Engineer: The target is Regulator of ribonuclease activity B domain-containing protein: MIEYLMVFPQRDDAEAVADELREDDLAQVRVVRDALAGEDDSEDHDWAVHVRVDTIEDPSSAPARALSDRFEAMATERGGWLDADPSAAG

The starting design is a 63-residue minibinder: PTREEVIKALGASYIDNSSAKWKNERKTRSGEYSEEEAEEARKAIKVHEAMMATLLRMINALE

Computed backbone of the complex, before any changes:
Amino acid sequence: MIEYLMVFPQRDDAEAVADELREDDLAQVRVVRDALAGEDDSEDHDWAVHVRVDTIEDPSSAPARALSDRFEAMATERGGWLDADPSAAG
Amino acid sequence: PTREEVIKALGASYIDNSSAKWKNERKTRSGEYSEEEAEEARKAIKVHEAMMATLLRMINALE
């Protein structure tokens, strides 16, 4: 299995992405508050979308790379980012 | 397009077929769908499986 983490400043954006992913039935999807941001104000937390894909074993495979690109695009469209970093030898 | 761009597009198509297959598998397990809908879902699963196999073969040939 492989995992991805998308991080968003706004809860609504994280929830919207999670809802879209649940419609595709690709993976287990969870929205969690990122309480480890280390900020001086606990109300200014980021929101993380954890995505677990059990049907893919190789994080360097073409399907896994396609998912990484897709999730990165989904996150950046809404002011977020993809925290997972596939270690591709370049 | 580059070889890597083609490989990624095939991978994306594989993912789309996997999602569609899974949705149809859910229909075959649910008691909420008509017998006709379940039969259509079984046919769709076979098509998606064939596409996924073809896509993996193409990816393997390019890598």

How does it sit?

Analyst: All structures and binding effects here are computed, not measured. Helix 1 supplies most of the interface. Binder Tyr14 and Ile15 rest on target Pro63, with Ile15 also reaching target Leu26 and Leu67. Binder Ser19, Trp22, Lys23 and Arg26 engage the target's acidic Asp24–Asp25 loop. Salt bridges link binder Glu4 and Glu63 to target Arg65, binder Lys8 to target Asp69, and binder Asp16 to target Arg70. From helix 2, binder Ile59 meets target Ala62.

Engineer: With that as the baseline, how does the binder mutation p.Tyr14Ile change binding?

Analyst: It erodes predicted binding. Tyr14 lies against target Pro63, and the mutant has no reliable placement. Aromatic rings stack well on proline, which branched isoleucine probably cannot imitate.

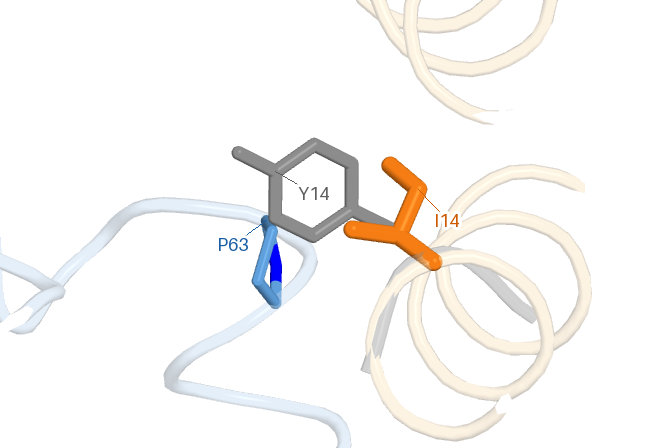
p.Tyr14Ile overlaid on the baseline pose near target Pro63, with the old side chain gray, the new one orange and target residues blue. These views use one predicted model apiece and draw its polar contacts as dashes; the text goes by what most predictions agree on, which may be fewer bonds.

Engineer: Is p.Lys8Tyr with p.Lys23Asn better, worse or equivalent?

Analyst: A worse binder, as modelled, with an uncertain pose. The lysines pair with target Asp69 and Asp24, respectively. Neutral replacements cannot keep those salt bridges, though neither mutation can be blamed individually.

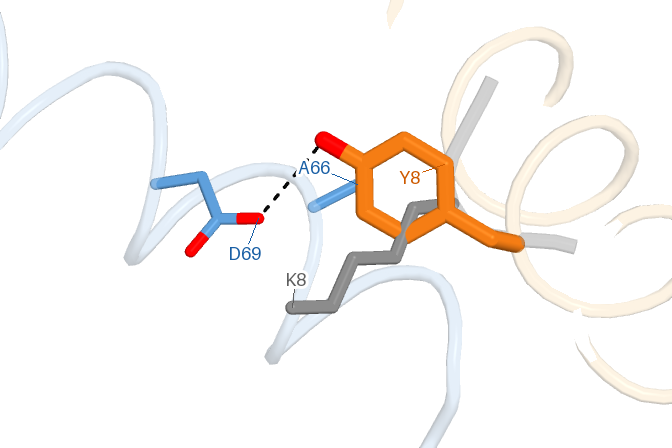
p.Lys8Tyr near target Ala66 and Asp69.

Engineer: What is the expected effect of p.Asp16Tyr with p.Ser19Met?

Analyst: They are expected to diminish binding. No clear pose emerges, but tyrosine lacks the charge that pairs with target Arg70, and methionine lacks the hydroxyl that bonds to target Asp24's backbone. Either loss could matter.

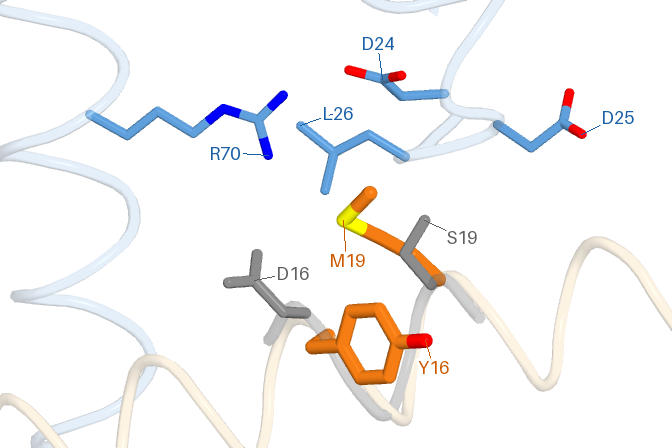
p.Ser19Met and p.Asp16Tyr with target Asp24, Asp25, Leu26 and Arg70.

Engineer: In which direction does p.Ser19Ile push binding?

Analyst: Predicted binding stays about level, so the baseline stands. The hydrogen bond to target Asp24's backbone gives way to packing against that residue, while binder Lys23 loses its packing there. The changes may roughly cancel.

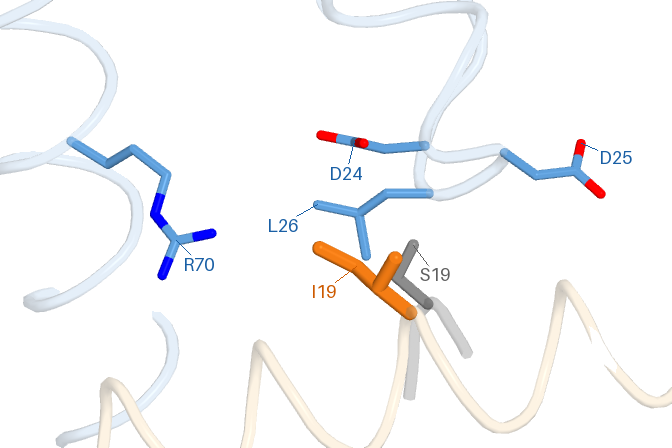
p.Ser19Ile with target Asp24, Asp25, Leu26 and Arg70.

Engineer: Does p.Arg26Lys with p.Glu63Leu improve complementarity?

Analyst: No, predicted binding worsens greatly, and the mutant cannot be placed reliably. Leucine cannot keep the binder's terminal salt bridge to target Arg65. Lysine stays positive but lacks arginine's forked group for gripping target Asp25. Their separate effects are unknown.

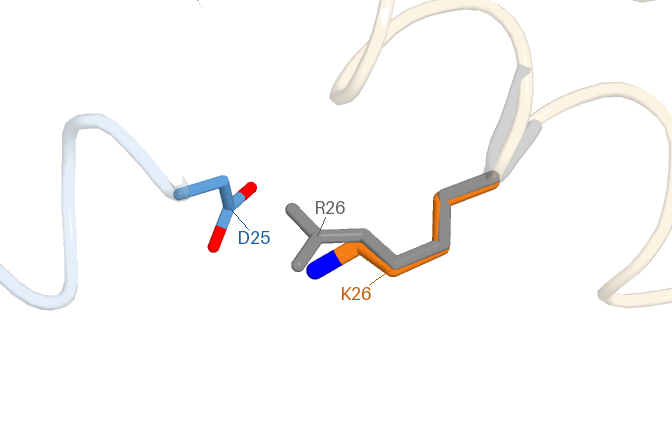
p.Arg26Lys overlaid on the baseline pose near target Asp25.

Engineer: Briefly, what does p.Lys23Arg do to binding?

Analyst: It leaves modelled binding much as is, and is not kept. Lysine touches target Asp24 and Asp25 and forms a salt bridge with Asp24. Arginine only grazes Asp24, and binder Ser19 loses its hydrogen bond, suggesting these contacts are dispensable here.

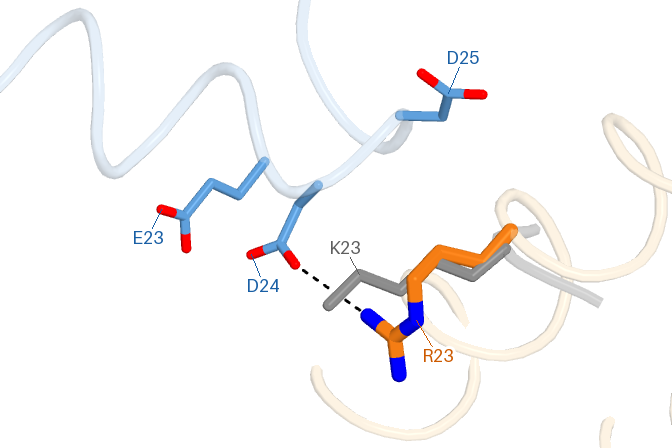
p.Lys23Arg beside target Glu23, Asp24 and Asp25.

Engineer: How does p.Arg26Tyr compare with the baseline?

Analyst: It is a worse binder in the predictions, without a settled pose. Arg26 lies against target Asp25 and pairs with its charge. Tyrosine offers bulk without charge, which probably suits this acidic loop less.

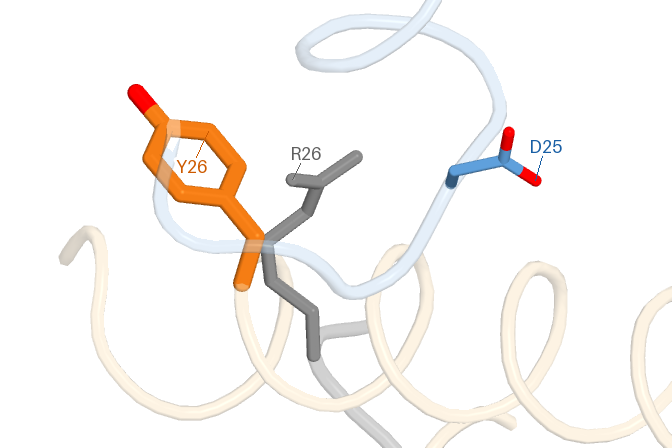
p.Arg26Tyr beside target Asp25.

Engineer: Which way does p.Gly11Ser move binding?

Analyst: Upward, as computed, making this mutant the baseline. Glycine in helix 1 only skims target Ala62, Pro63 and Ala66, whereas serine sits against Pro63. Binder Tyr14 gains contact with target Ile56, binder Lys21 with target Thr55, and binder Ser19 bonds to target Asp25's backbone. The salt bridges from binder Lys8 and Asp16 disappear, suggesting the helix settles differently.

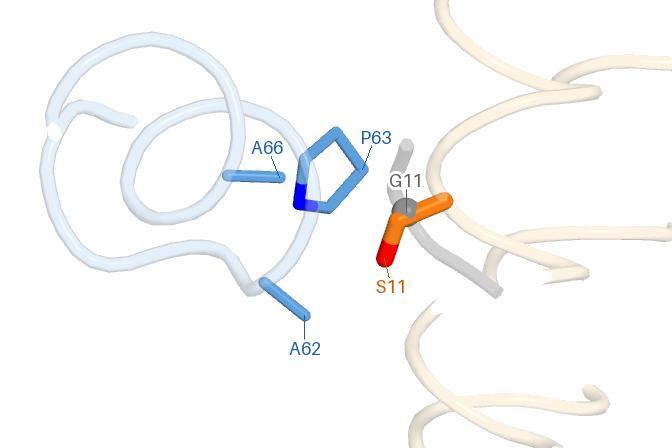
p.Gly11Ser with target Ala62, Pro63 and Ala66.

Engineer: Does p.Ser18Leu improve the fit?

Analyst: No, predicted binding worsens sharply, with no dependable pose. In this baseline, Ser18 on helix 1 hydrogen-bonds to target Thr55. Leucine removes the hydroxyl and may be too bulky for the present arrangement.

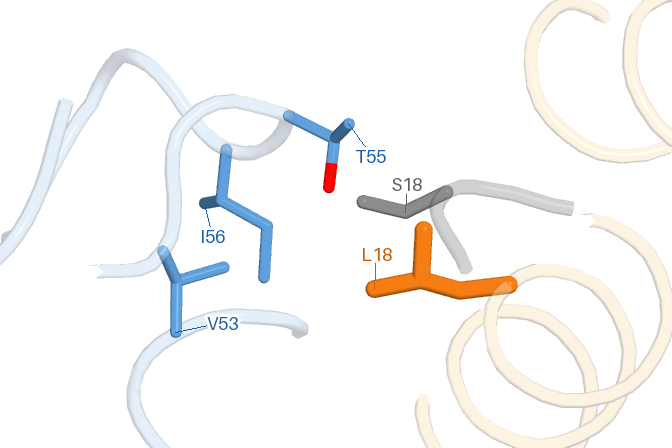
p.Ser18Leu near target Val53, Thr55 and Ile56.

Engineer: What should I expect from p.Ile7Tyr?

Analyst: It is expected to diminish binding greatly. Ile7, early in helix 1, only brushes target Ala62, and the mutant's placement is unresolved. The contacts do not explain so large a loss.

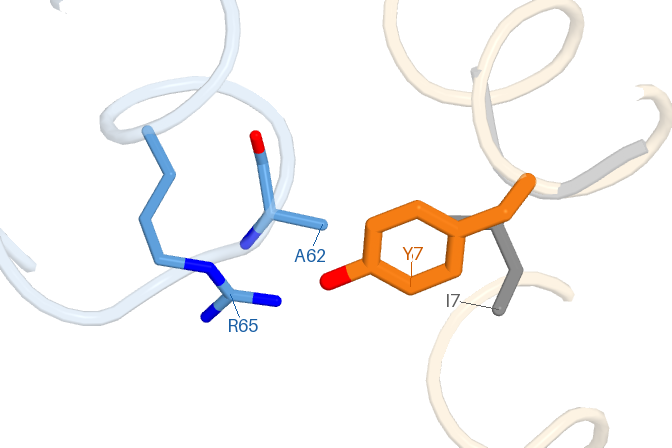
p.Ile7Tyr overlaid on the baseline pose near target Ala62 and Arg65.

Engineer: How does p.Trp22Tyr with p.Glu63Tyr change binding?

Analyst: The pair severely erodes predicted binding and leaves the pose uncertain. Baseline Trp22 spans target Asp25, Leu26, Ala27, Gln28 and Thr55, while binder Glu63 pairs with target Arg65. A ring shrinks and a charge vanishes together, so this mutant cannot separate the causes.

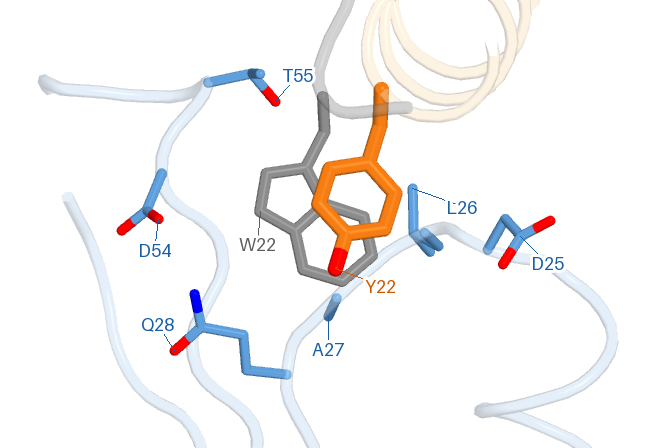
p.Trp22Tyr with target Asp25, Leu26, Ala27, Gln28, Asp54 and Thr55.

Engineer: Evaluate p.Ser19Ile on the current baseline: better, worse or equivalent?

Analyst: A far worse binder, as modelled, with no trustworthy placement. Ser19 now bonds to the backbone of target Asp24 and Asp25 and touches target Leu26. That fuller role may explain why a mutation tolerated in the starting design is costly alongside binder Ser11.

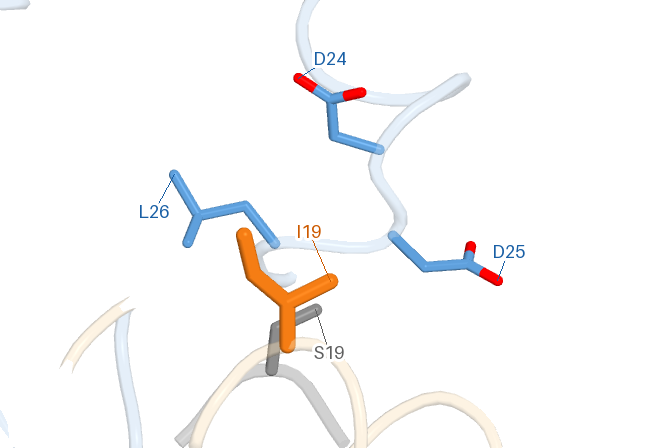
p.Ser19Ile beside target Asp24, Asp25 and Leu26.

Engineer: What is the expected effect of p.Glu63Tyr alone?

Analyst: Much weaker predicted binding, and no clear pose. Losing the salt bridge to target Arg65 is the likely reason. This mutation could account for the earlier double mutant's decline, leaving the effect of binder Tyr22 unknown.

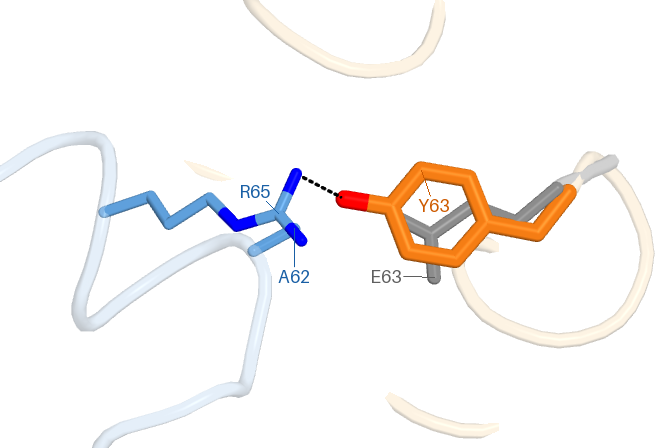
p.Glu63Tyr near target Ala62 and Arg65.

Engineer: In which direction does p.Trp22Leu push binding?

Analyst: Upward in the predictions, so it joins Ser11 in the baseline. Leucine keeps contact with target Asp25, Leu26 and Thr55 but releases Ala27 and Gln28. Target Thr55 gains a backbone hydrogen bond from binder Tyr14 and packing from binder Ser18, while losing binder Lys21. Binder Ile15 leaves target Pro63, and binder Ser19 loses its bond to target Asp25. The smaller side chain may let the helix nestle better against target Thr55.

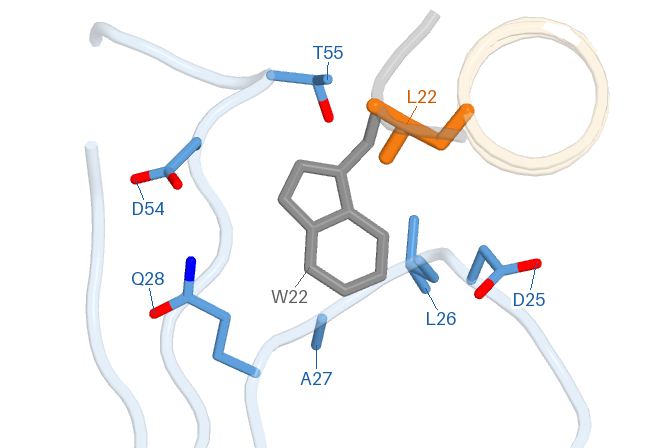
p.Trp22Leu with target Asp25, Leu26, Ala27, Gln28, Asp54 and Thr55.

Engineer: Does p.Ile15Met improve complementarity?

Analyst: No, computed binding worsens. Methionine retains target Leu26 and Leu67 and adds Ile56, but binder Leu22 loses target Thr55. Compact isoleucine may suit this hydrophobic patch better, since a flexible chain costs more to hold still.

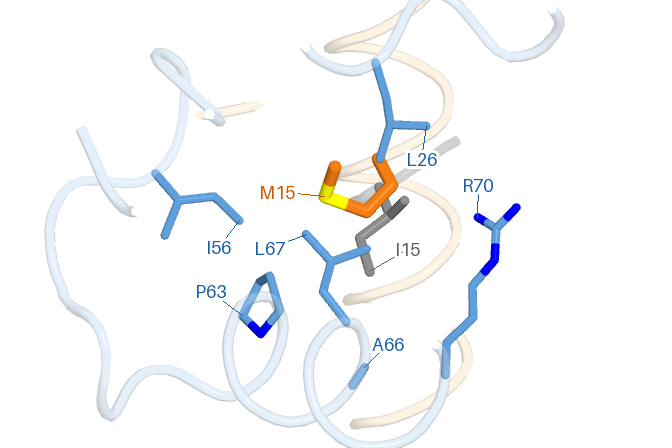
p.Ile15Met among target Leu26, Ile56, Pro63, Ala66, Leu67 and Arg70.

Engineer: What does p.Lys8Ala do to binding?

Analyst: It leaves predicted binding about the same, and Lys8 stays. Neither residue makes lasting contact with the target in this background, so trimming the side chain probably costs little.

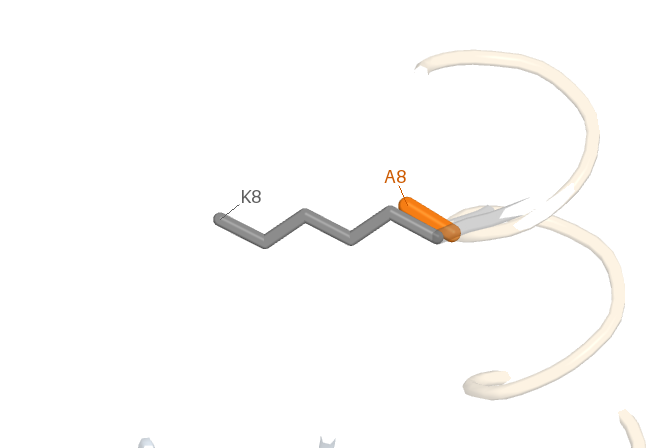
p.Lys8Ala, with no target residue close enough to draw.

Engineer: Is p.Ser11Gly with p.Ser18Leu better, worse or equivalent?

Analyst: A better binder, as predicted, and both mutations enter the baseline. Leu18 trades serine's hydrogen bond to target Thr55 for packing across target Leu26, Thr55 and Ile56. Gly11 again only skims the surface around target Pro63. Binder Ile15 regains target Pro63, binder Asp16 recovers its salt bridge to target Arg70, and binder Ser19 bonds to target Asp24. Binder Tyr14 loses its hydrogen bond, Ile15 its contact with target Leu26, and Lys23 its contact with target Asp25.

Leu18 fares badly alongside binder Ser11 and Trp22, so Gly11, Leu22 or both may make room for it. Neither new mutation earns the credit alone.

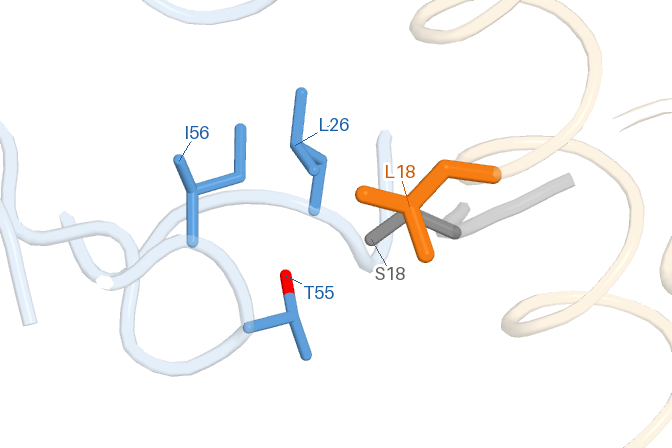
p.Ser18Leu with target Leu26, Thr55 and Ile56.

Engineer: What effect should p.Arg26Gln have?

Analyst: It is expected to diminish binding greatly, and no reliable pose remains. Glutamine can hydrogen-bond but cannot replace arginine's salt bridge to target Asp25. As with tyrosine, the missing charge is a plausible cause.

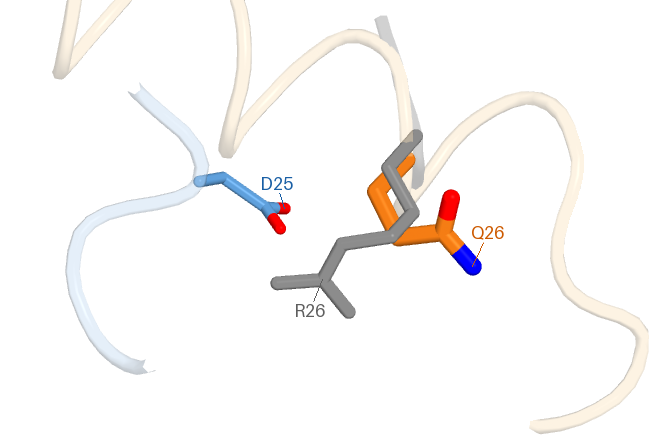
p.Arg26Gln beside target Asp25.

Engineer: Which design comes out best overall?

Analyst: The one carrying p.Ser18Leu and p.Trp22Leu, with position 11 back to glycine. It is predicted to bind far better than the start, through a confidently modelled interface: PTREEVIKALGASYIDNLSAKLKNERKTRSGEYSEEEAEEARKAIKVHEAMMATLLRMINALE

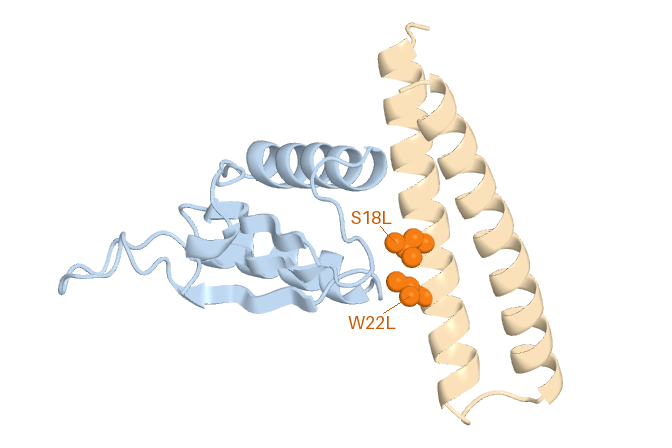
The whole complex, with the target pale blue, the binder pale orange, and the p.Ser18Leu and p.Trp22Leu side chains as orange spheres.

Engineer: What does this target want from a binder?

Analyst: The predictions favor a hydrophobic stripe along helix 1: aromatic Tyr14 on target Pro63, compact Ile15 on target Pro63 and Leu67, and Leu18 and Leu22 around target Leu26 and Thr55, accompanied by tiny Gly11. On helix 2, binder Ile59 covers target Ala62.

Around that stripe they favor matched charges, especially binder Arg26 against target Asp25 and binder Glu63 against target Arg65. Binder Asp16 pairs with target Arg70, and small, polar Ser19 bonds to target Asp24. Binder positions 8 and 23 each tolerate a single substitution, though the mutant changing both fares worse.

They disfavor neutralizing binder position 26 or 63, or placing tyrosine at 7, isoleucine at 14 or methionine at 15. Added bulk at 18 or 19 depends on the surrounding residues, so judge it together with the rest of the helix.